Side-chain swaps in an antibody Fv directed at a DUF3291 protein

The binder covers a highly charged helix near the C-terminus of its target, together with the loop that follows and part of a neighbouring strand. The target is a DUF3291 domain-containing protein from Bacillaceae, possibly a single domain of it. All structures and binding effects described here are predictions from modelled interfaces, not measurements.

Target sequence: MIVSITRLHLRGIHTLPTFTWMTVCSHFQIRKTKGLEHISYQKEGVLTYWTMSIWHSPEDMKAFRNHGAHFRAMKHSRQLADELQYIQFSTTTKTLSWDECKERLHQKYRSKVL

Starting Fv: VH: EVQLQESGPSLVKPSQTLSLTCSVTGDSITKDDWSWIRKFPGNKLEYMGYIDYDGDTNYHPSLKSRISITRDTSKNQYYLQLNSVTTEDTATYYCARYLLYYWGQGTSVTVSS VL: DIVLTQSPATLSVTPGDSVSLSCRASQSVSRYFHWYQQKSHESPRLLIKYASTLESGIPSRFSGSGSGTDFTLSINSVETEDFGMYFCQQSRSFPRTFGGGTKLEIK

In silico complex, binder last:
């Protein structure tokens, strides 16, 4: 299985309506997507949003990413956010803690603060 | 299922290069981050550094001038090189997977003339 | 570097006693804090991850608590297989650092 972790920090509160709409549309798309094993979301404060998705194969994840509402959301994300960070890695378990996922992402981007 | 095994010399002379191999079985090294840790006499542990799933490295600042961590994905192995060793580098060396879930058995290395 | 100070250095107990091991960080590590056990002639074994999460296969008599700078590993009713070295480790800031260890020994 492959894990995808995304962290997004929004530029400001004014971006929330557009971000919320795009997230809702992407969520309806991902619920119906082949090969999704797990999806989980977490927010940090008002402006930081995390997504964890676990996929059976990289191909299934790529097919989701390249279509529909999510594809349009990806294109728009650079306008809404001043930080967009992403990792992926393989796992044999369907259960991962948010603490581990956050540590992995911050280690990759060499954050001084976890 | 994931297993790590260190290999290399048990005795190295001062000023030489210490070279160790970690052989990984049960999963691909391209799917996670891989670390080297050492335990000095007196039970002091030191995290030496890691190689990430993209092949990028990060090293303990005190070792940065003389450490190298590399990998061979075709052999599913990663390596430690420590240059210009002194007797203070005498330790048991461990390889380990990310967060240190899986440790190798460790290999004892003595630096002595 | 974040310095971890473990206390006591040695703890002598009788099987059946309940004990607590302490580790203090020189600055906040939030929940990025872990406990390891190392018995003689063995590799370290992860016991507790992220301050309080018990690793799979570890007996429920082990528990962890704390956040920020002060952390505790508790062993309820120590068993004979529990004697050995215990190390704390932080992963908040690179380089990851370890405490000096606490030896749990039979009285």
């Amino acid at each position: 299985m492959i894990v995808s972790i995304t962290r997004l920090h929004l530029r400001g509160i004014h971006t929330l309506p557009t971000f919320t709409w795009m997230t809702v549309c992407s969520h309806f798309q991902i619920r119906k997507t082949k090969g999704l094993e797990h999806i989980s979301y977490q927010k940090e404060g008002v402006l930081t949003y995390w997504t964890m998705s676990i996929w059976h194969s990289p191909e299934d994840m790529k097919a989701f990413r390249n279509h529909g509402a999510h594809f349009r959301a990806m294109k728009h994300s650079r306008q809404l956010a001043d930080e967009l960070q992403y990792i992926q890695f393989s796992t044999t378990t369907k259960t991962l803690s948010w603490d581990e996922c956050k540590e992995r992402l911050h280690q990759k981007y060499r954050s001084k603060v976890l | 299922e994931v297993q790590l095994q260190e290999s290399g010399p048990s005795l190295v002379k001062p000023s030489q290069t210490l070279s160790l191999t970690c052989s990984v079985t049960g999963d691909s090294i391209t799917k996670d981050d891989w670390s080297w840790i050492r335990k000095f006499p007196g039970n002091k542990l030191e995290y030496m550094g890691y190689i990430d799933y993209d092949g990028d490295t990060n090293y303990h600042p005190s070792l940065k001038s003389r450490i190298s961590i590399t990998r061979d994905t075709s052999k599913n192995q990663y390596y430690l090189q420590l240059n210009s060793v002194t007797t203070e580098d005498t330790a048991t060396y461990y390889c380990a997977r990310y967060l240190l879930y899986y440790w190798g058995q460790g290999t004892s290395v003595t630096v002595s003339s | 570097d974040i310095v971890l100070t473990q206390s006591p250095a040695t703890l002598s107990v009788t099987p059946g006693d309940s004990v607590s091991l302490s580790c203090r960080a020189s600055q906040s590590v939030s929940r990025y804090f872990h406990w390891y056990q190392q018995k003689s002639h063995e590799s370290p074994r992860l016991l507790i991850k992220y301050a309080s999460t018990l690793e799979s296969g570890i007996p429920s008599r082990f528990s962890g608590s704390g956040s920020g700078t002060d952390f505790t590993l508790s062993i309820n009713s120590v068993e004979t297989e529990d004697f050995g070295m215990y190390f704390c480790q932080q992963s908040r800031s690179f380089p990851r650092t370890f405490g000096g260890g606490t030896k749990l020994e039979i009285k």

Binder residues are marked HC (heavy chain) or LC (light chain), and unmarked residues belong to the target. Numbering runs sequentially along each chain and follows no antibody scheme. Initially, the LC loops mainly face the target's acidic D99, E100 and E103, while HC aspartates pair with its basic R104 and K108. Each variant is built on and compared with the incumbent, the best design so far.

1. The first swap is Y to R at LC position 32, in CDR-L1, where the tyrosine rests against target E103. Predicted affinity decreases sharply, and the starting design stays. The model finds no reliable pose. Although arginine could pair with a nearby carboxylate, it may be a poor substitute for a flat ring lying against the helix.

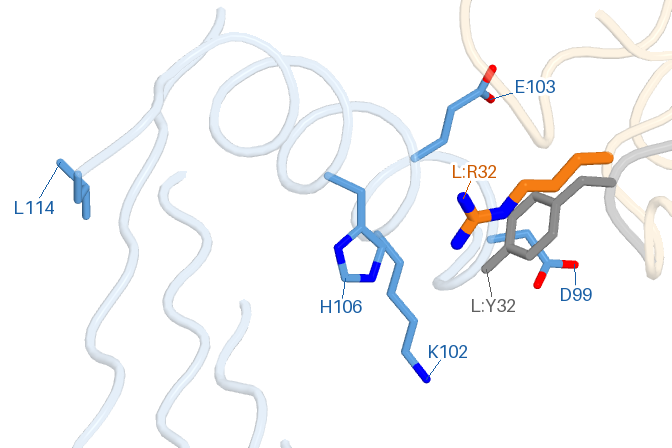
The LC Y32R swap near target K102, E103 and H106, with the old side chain gray, the new one orange and target residues blue. Each close-up shows one of several predicted models, with close polar atoms joined by dashes; some don't hold up in repeat predictions, and the text doesn't count them.

2. LC S91, in CDR-L3, hydrogen-bonds to target E103. Changing S to D at this position is predicted to be severely damaging and is not kept. No convincing complex emerges, plausibly because a hydroxyl donor gives way to a carboxylate that repels the glutamate.

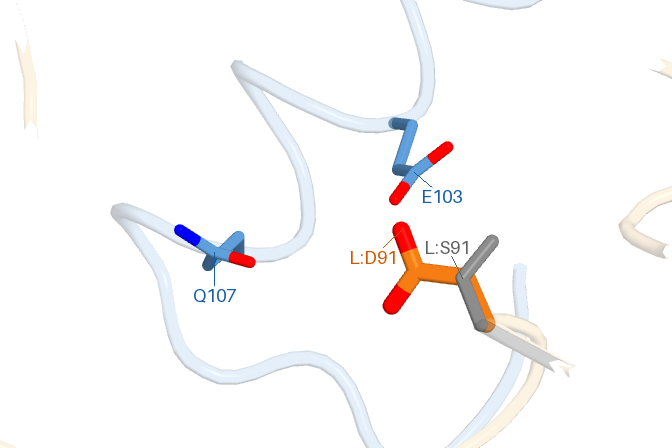
LC S91D laid onto the earlier pose, beside target E103 and Q107.

3. In CDR-H3, L becomes K at HC position 99, where the leucine only grazes target E103. The swap is predicted to be tolerated without benefit, so the incumbent stands. The lysine forms a salt bridge with E100, but the pose shifts and HC D52, D54 and D56 lose their bridges to K108. Gains, which include HC Y53 against F89, appear to balance losses.

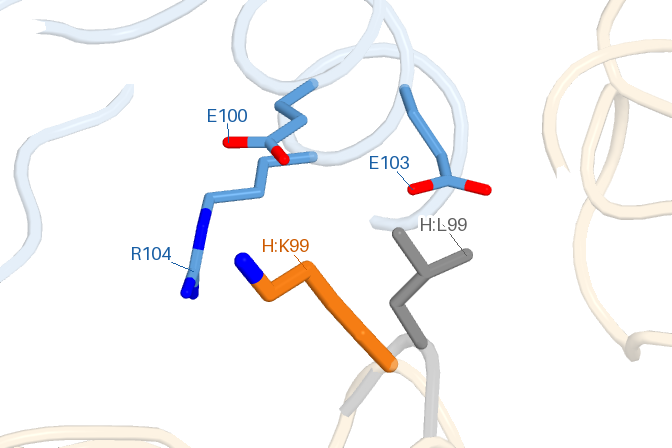
HC L99K with target E100, E103 and R104.

4. This variant changes Y to D at HC position 53, a CDR-H2 residue in light contact with target I87, Q88 and K108. It is a much poorer predicted binder and is discarded. Its placement on the target is uncertain. An added charge may crowd an already acidic loop, or the ring may matter more than its faint contacts suggest.

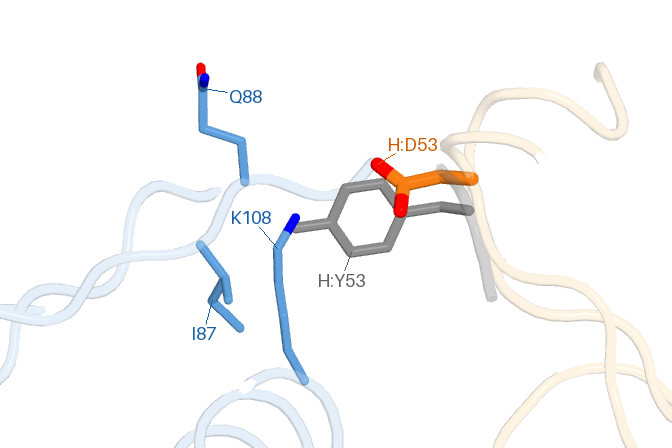
HC Y53D near target I87, Q88 and K108.

5. Two LC swaps come together: Y to T at position 32 and Y to N at position 50. LC Y32 lies against target E103, while LC Y50, in CDR-L2, covers D99, E100 and E103 and hydrogen-bonds to the last. The pair is expected to reduce affinity greatly, leaving the incumbent in place. No dependable pose is found. Smaller polar residues probably cover the helix poorly, though the blame cannot be divided between them.

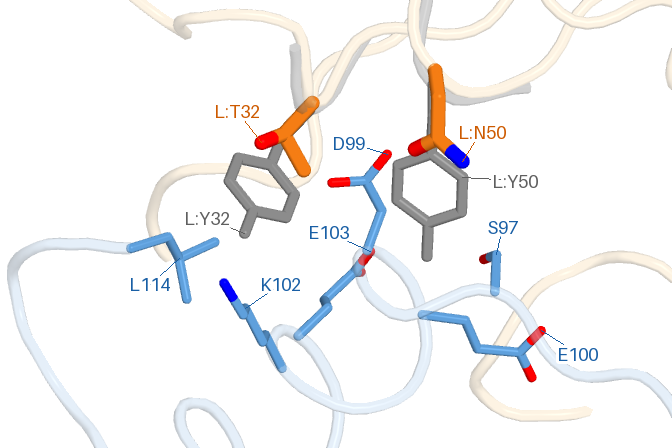
LC Y32T and Y50N laid onto the earlier pose, near target D99, E100, K102 and E103.

6. LC position 91 is changed from S to R, replacing the hydroxyl that bonds to target E103. The variant is less likely to bind, by the model, and is dropped. The arginine does form a salt bridge with E103, and its backbone bonds to Q107, but LC R96 loses its own bridge to E103 and LC Y50 its packing there. The bulky newcomer seems to displace existing partners.

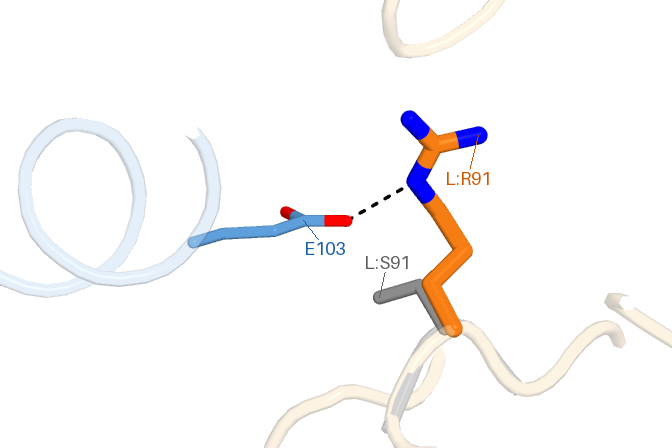
LC S91R beside target E103.

7. At HC position 57, in CDR-H2, T is swapped for S. The threonine hydrogen-bonds to target R110 through its backbone. Predicted affinity decreases steeply, and the threonine is retained. The model cannot place the variant with confidence. The contacts do not explain this, since serine has the same backbone, although the branched side chain may help shape the loop.

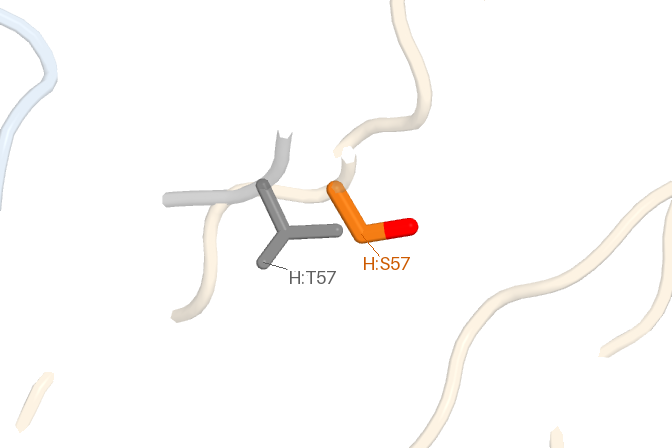
The HC T57S swap, with no target residue close enough to be drawn.

8. LC R96, in CDR-L3, forms a salt bridge with target E103 and a hydrogen bond to Q107. Swapping R to N leaves predicted affinity about the same, and the incumbent is unchanged. Asparagine keeps a bond to Q107 in a shifted pose, where LC Y32 gains K102 and H106 and HC Y53 gains F89, while the CDR-H2 aspartates release K108. The arginine's bridge therefore looks replaceable.

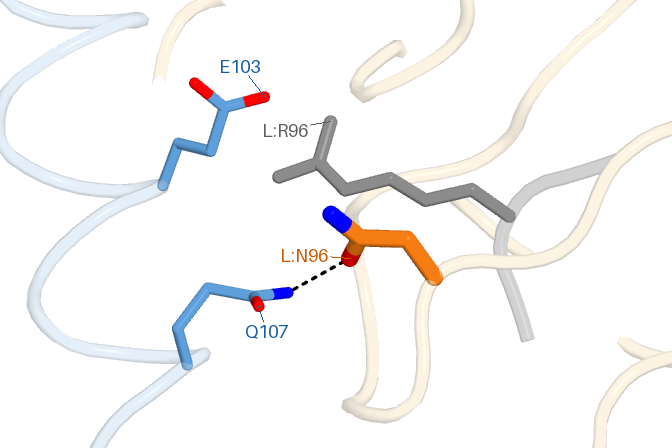
LC R96N with target E103 and Q107.

9. The same LC position 96 goes from R to H, again removing the guanidinium that engages target E103 and Q107. This is predicted to be highly damaging and is not adopted. No trustworthy pose results. Lost charge is an insufficient explanation, given the asparagine variant, so the rigid ring may be what fits badly.

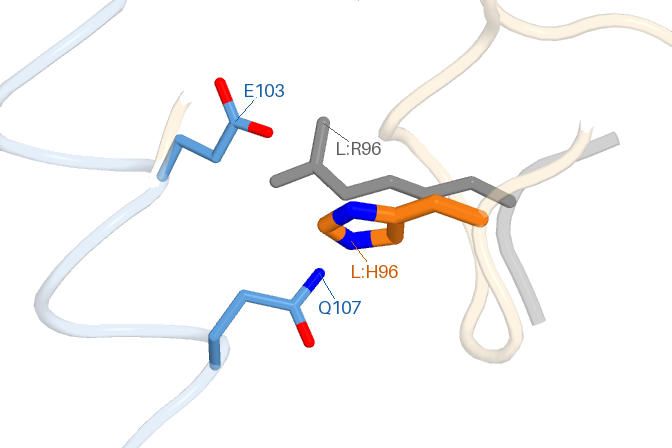
LC R96H with target E103 and Q107.

10. Another swap at LC position 96, R to K, puts an amine in place of the group bonded to target E103 and Q107. It is predicted to be advantageous, and the variant becomes the incumbent. The lysine merely brushes Q107, with no bridge to E103, while HC Y53 gains contact with I87. These contacts hardly account for the gain, but a slim, flexible side chain may let the surrounding loops settle better.

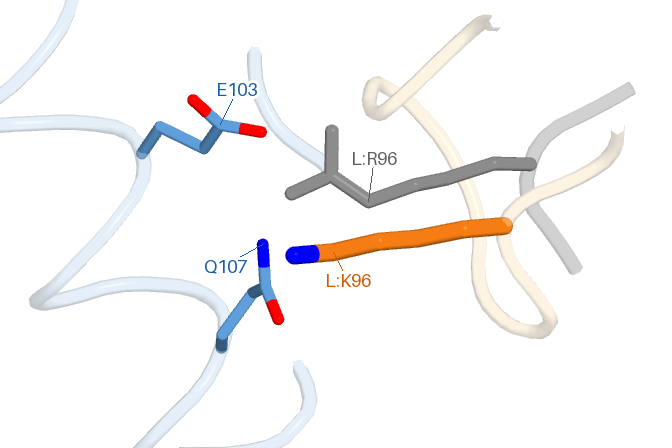
LC R96K with target E103 and Q107.

11. With LC K96 in place, D is changed to E at HC position 52, whose aspartate forms a salt bridge with target K108. The swap is expected to enhance affinity and is carried forward. Glutamate preserves the bridge as the pose shifts. HC D27 now bonds to T92 and the HC T30 backbone to S90, while HC K31 moves from S90 to T92 and HC Y50 loses a bond to the Q107 backbone. The longer side chain may hold K108 while letting CDR-H1 sit more favourably along the strand.

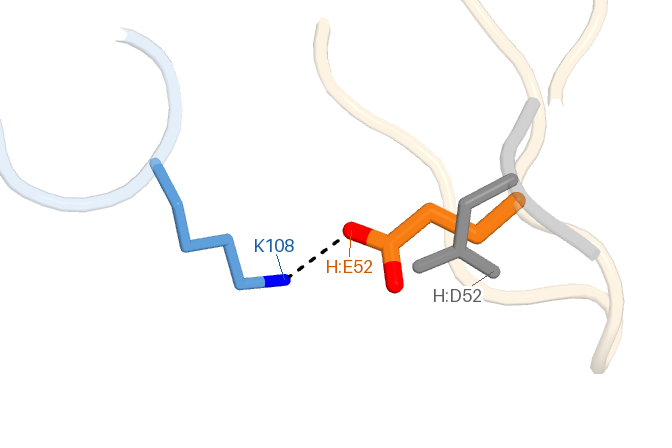
HC D52E beside target K108, with the old binder laid onto the new pose.

12. Two HC tyrosines are exchanged, Y to Q at position 50 and Y to L at position 53. The former barely reaches target K108, whereas the latter now lies across Q88, F89 and S90. The variant is far less likely to bind, by the model, and is set aside. It has no well-defined pose. Losing the ring on the strand is a plausible cause, consistent with variant 4, but HC position 50 may contribute too.

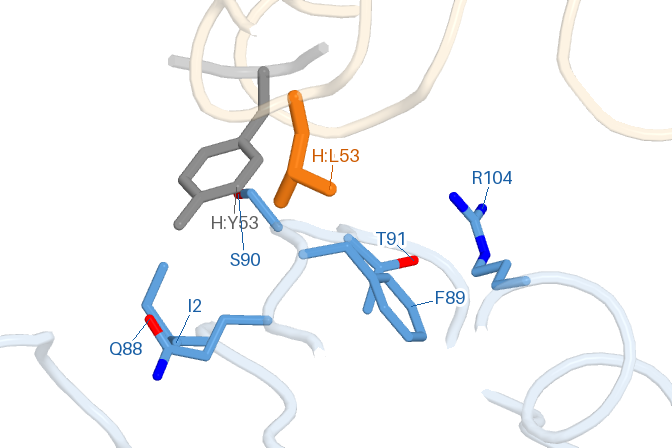
HC Y53L laid onto the earlier pose, near target I2, Q88, F89 and S90.

13. In CDR-H1, K is swapped for S at HC position 31, where the lysine rests on target T92. Predicted affinity is essentially unchanged, and the incumbent remains. Serine only skims S90, T91 and T92, suggesting that neither length nor charge counts for much at this edge.

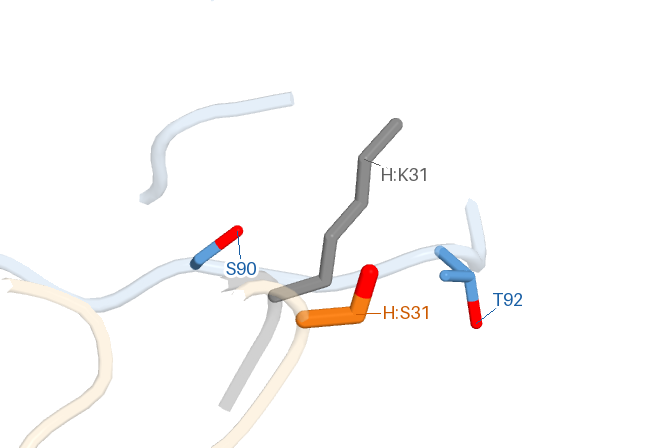
HC K31S near target S90 and T92.

14. CDR-L1 receives R to K at LC position 31 and Y to N at LC position 32. The arginine pairs with target D99, and the tyrosine spans K102, E103 and H106. The result is a poorer predicted binder and is not retained. The lysine finds no stable partner, the asparagine hydrogen-bonds to E103, and LC R92 lets go of H106. New salt bridges from HC D56 to K108 and K112 apparently cannot compensate, though either swap could be responsible.

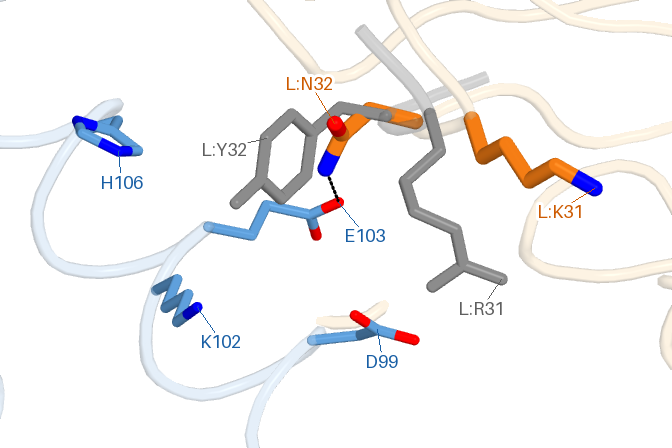
LC R31K and Y32N with target D99, K102, E103 and H106.

15. HC Y98, in CDR-H3, sits against target R104 and Q107. A swap of Y to L is predicted to be tolerated, with no gain to displace the incumbent. Leucine makes only glancing contact with R104, but HC L99 settles against E103 and R104, and HC Y101 against E100. These neighbours seem to make up for the ring and for a lost LC S93 backbone bond to Q107.

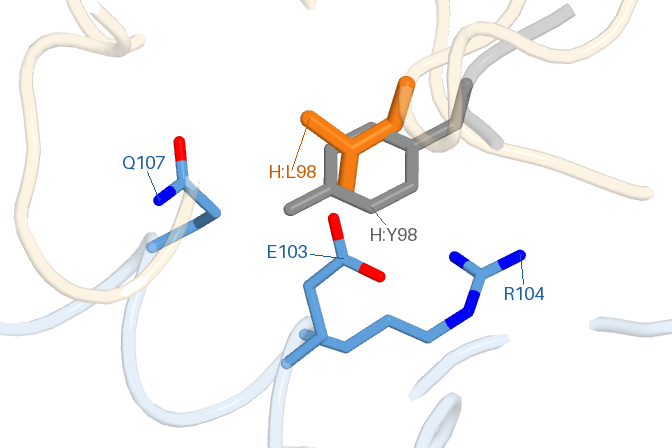
HC Y98L with target E103, R104 and Q107.

16. This variant combines D to S at HC position 27 with K to Q at LC position 96. The aspartate hydrogen-bonds to target T92, and the lysine leans on Q107. Predicted affinity holds roughly level, so neither swap is kept. Both new residues touch those partners only faintly. LC H34 and HC L99 gain contact with E103, while bonds to S90, H106 and Q107 are lost and HC R97 nears the like-charged R104. Neither original charge seems essential, although opposing effects could cancel.

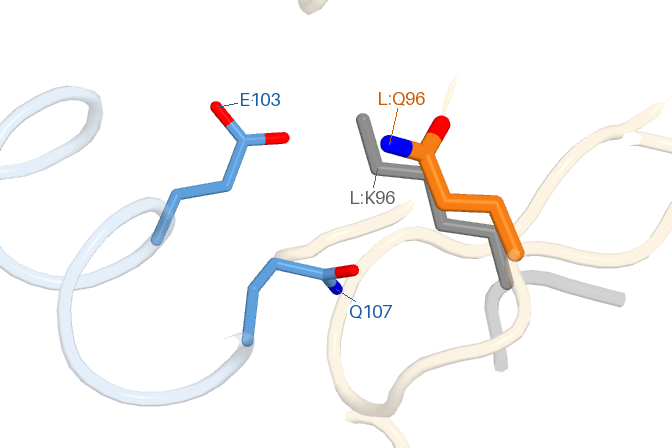
LC K96Q with target E103 and Q107.

17. The HC takes N to R at position 58 and Y to F at position 98. The asparagine scarcely contacts target K108, while the tyrosine lies on R104 and Q107. Predicted affinity increases, making this variant the incumbent. The arginine bonds to the Q107 backbone and rests against R110 despite their like charges. Phenylalanine covers R104, Q107 and K108, HC L99 gains E103, and HC D27 loses its bond to T92. Broader packing on the hydrocarbon parts of these long side chains and the new backbone bond may both help, but neither swap is tested alone.

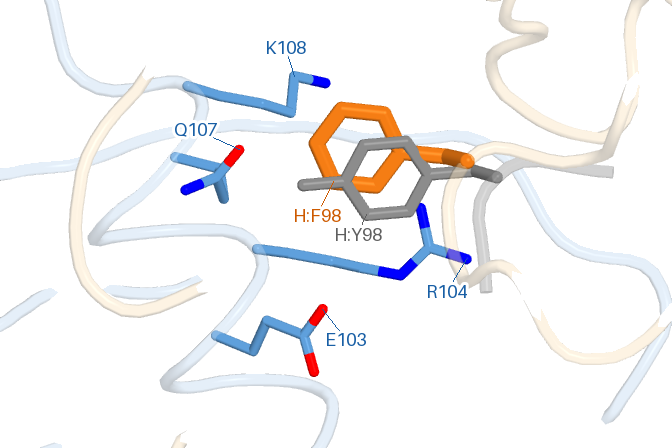
HC Y98F with target E103, R104, Q107 and K108.

18. In CDR-L3, F becomes L at LC position 94, where the ring is in marginal contact with target Q107. The swap is expected to reduce affinity substantially and is rejected. Leucine sits closer against Q107, yet LC S93 and LC K96 lose their contacts with it, and HC R58 transfers its bond from the backbone of Q107 to that of K108. The phenylalanine may be supporting the residues that surround Q107.

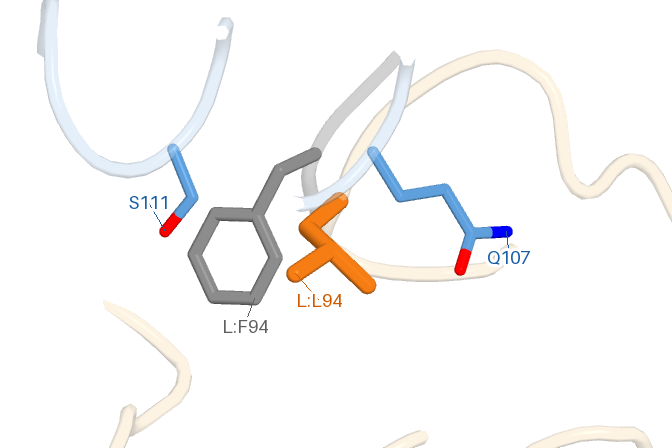
LC F94L near target Q107 and S111.

The best design overall is variant 17, which carries LC R96K and HC D52E, N58R and Y98F. It is a far better predicted binder than the starting Fv, although its modelled interface is only moderately confident.

Final Fv: VH: EVQLQESGPSLVKPSQTLSLTCSVTGDSITKDDWSWIRKFPGNKLEYMGYIEYDGDTRYHPSLKSRISITRDTSKNQYYLQLNSVTTEDTATYYCARFLLYYWGQGTSVTVSS VL: DIVLTQSPATLSVTPGDSVSLSCRASQSVSRYFHWYQQKSHESPRLLIKYASTLESGIPSRFSGSGSGTDFTLSINSVETEDFGMYFCQQSRSFPKTFGGGTKLEIK

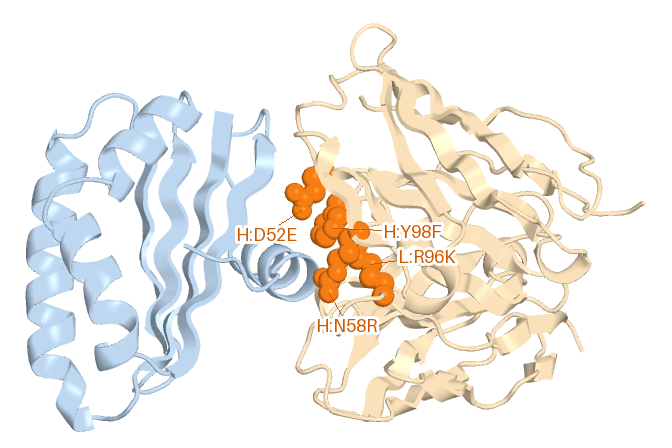
The final complex, with the target pale blue, the binder pale orange and side chains that differ from the start as orange spheres.

On the acidic part of the target helix, the predictions favour aromatic cover and neutral hydrogen-bond donors. LC Y32 and Y50 lie over the stretch from D99 to H106, HC Y101 bonds to E100, and the small LC S91 bonds to E103, with LC R31 pairing with D99. Around target Q107 they favour phenylalanine at LC position 94 and lysine at LC position 96, where a neutral amide is also tolerated.

On the basic part, they favour carboxylates facing R104 and K108, supplied by HC D32, D33 and the longer E52. The preferred design also combines nonpolar packing from HC F98 and L99 with HC R58 reaching the Q107 backbone, and keeps HC Y53 on the strand from Q88 to S90. HC position 31 appears permissive.

The predictions argue against an acidic or bulky residue at LC position 91, histidine at LC position 96, serine in place of HC T57, and removal of the rings at LC positions 32 and 94 or HC position 53. Adding a positive charge near the target's glutamates brings no predicted gain in these variants, so charge matching is best pursued where it leaves the surrounding packing intact.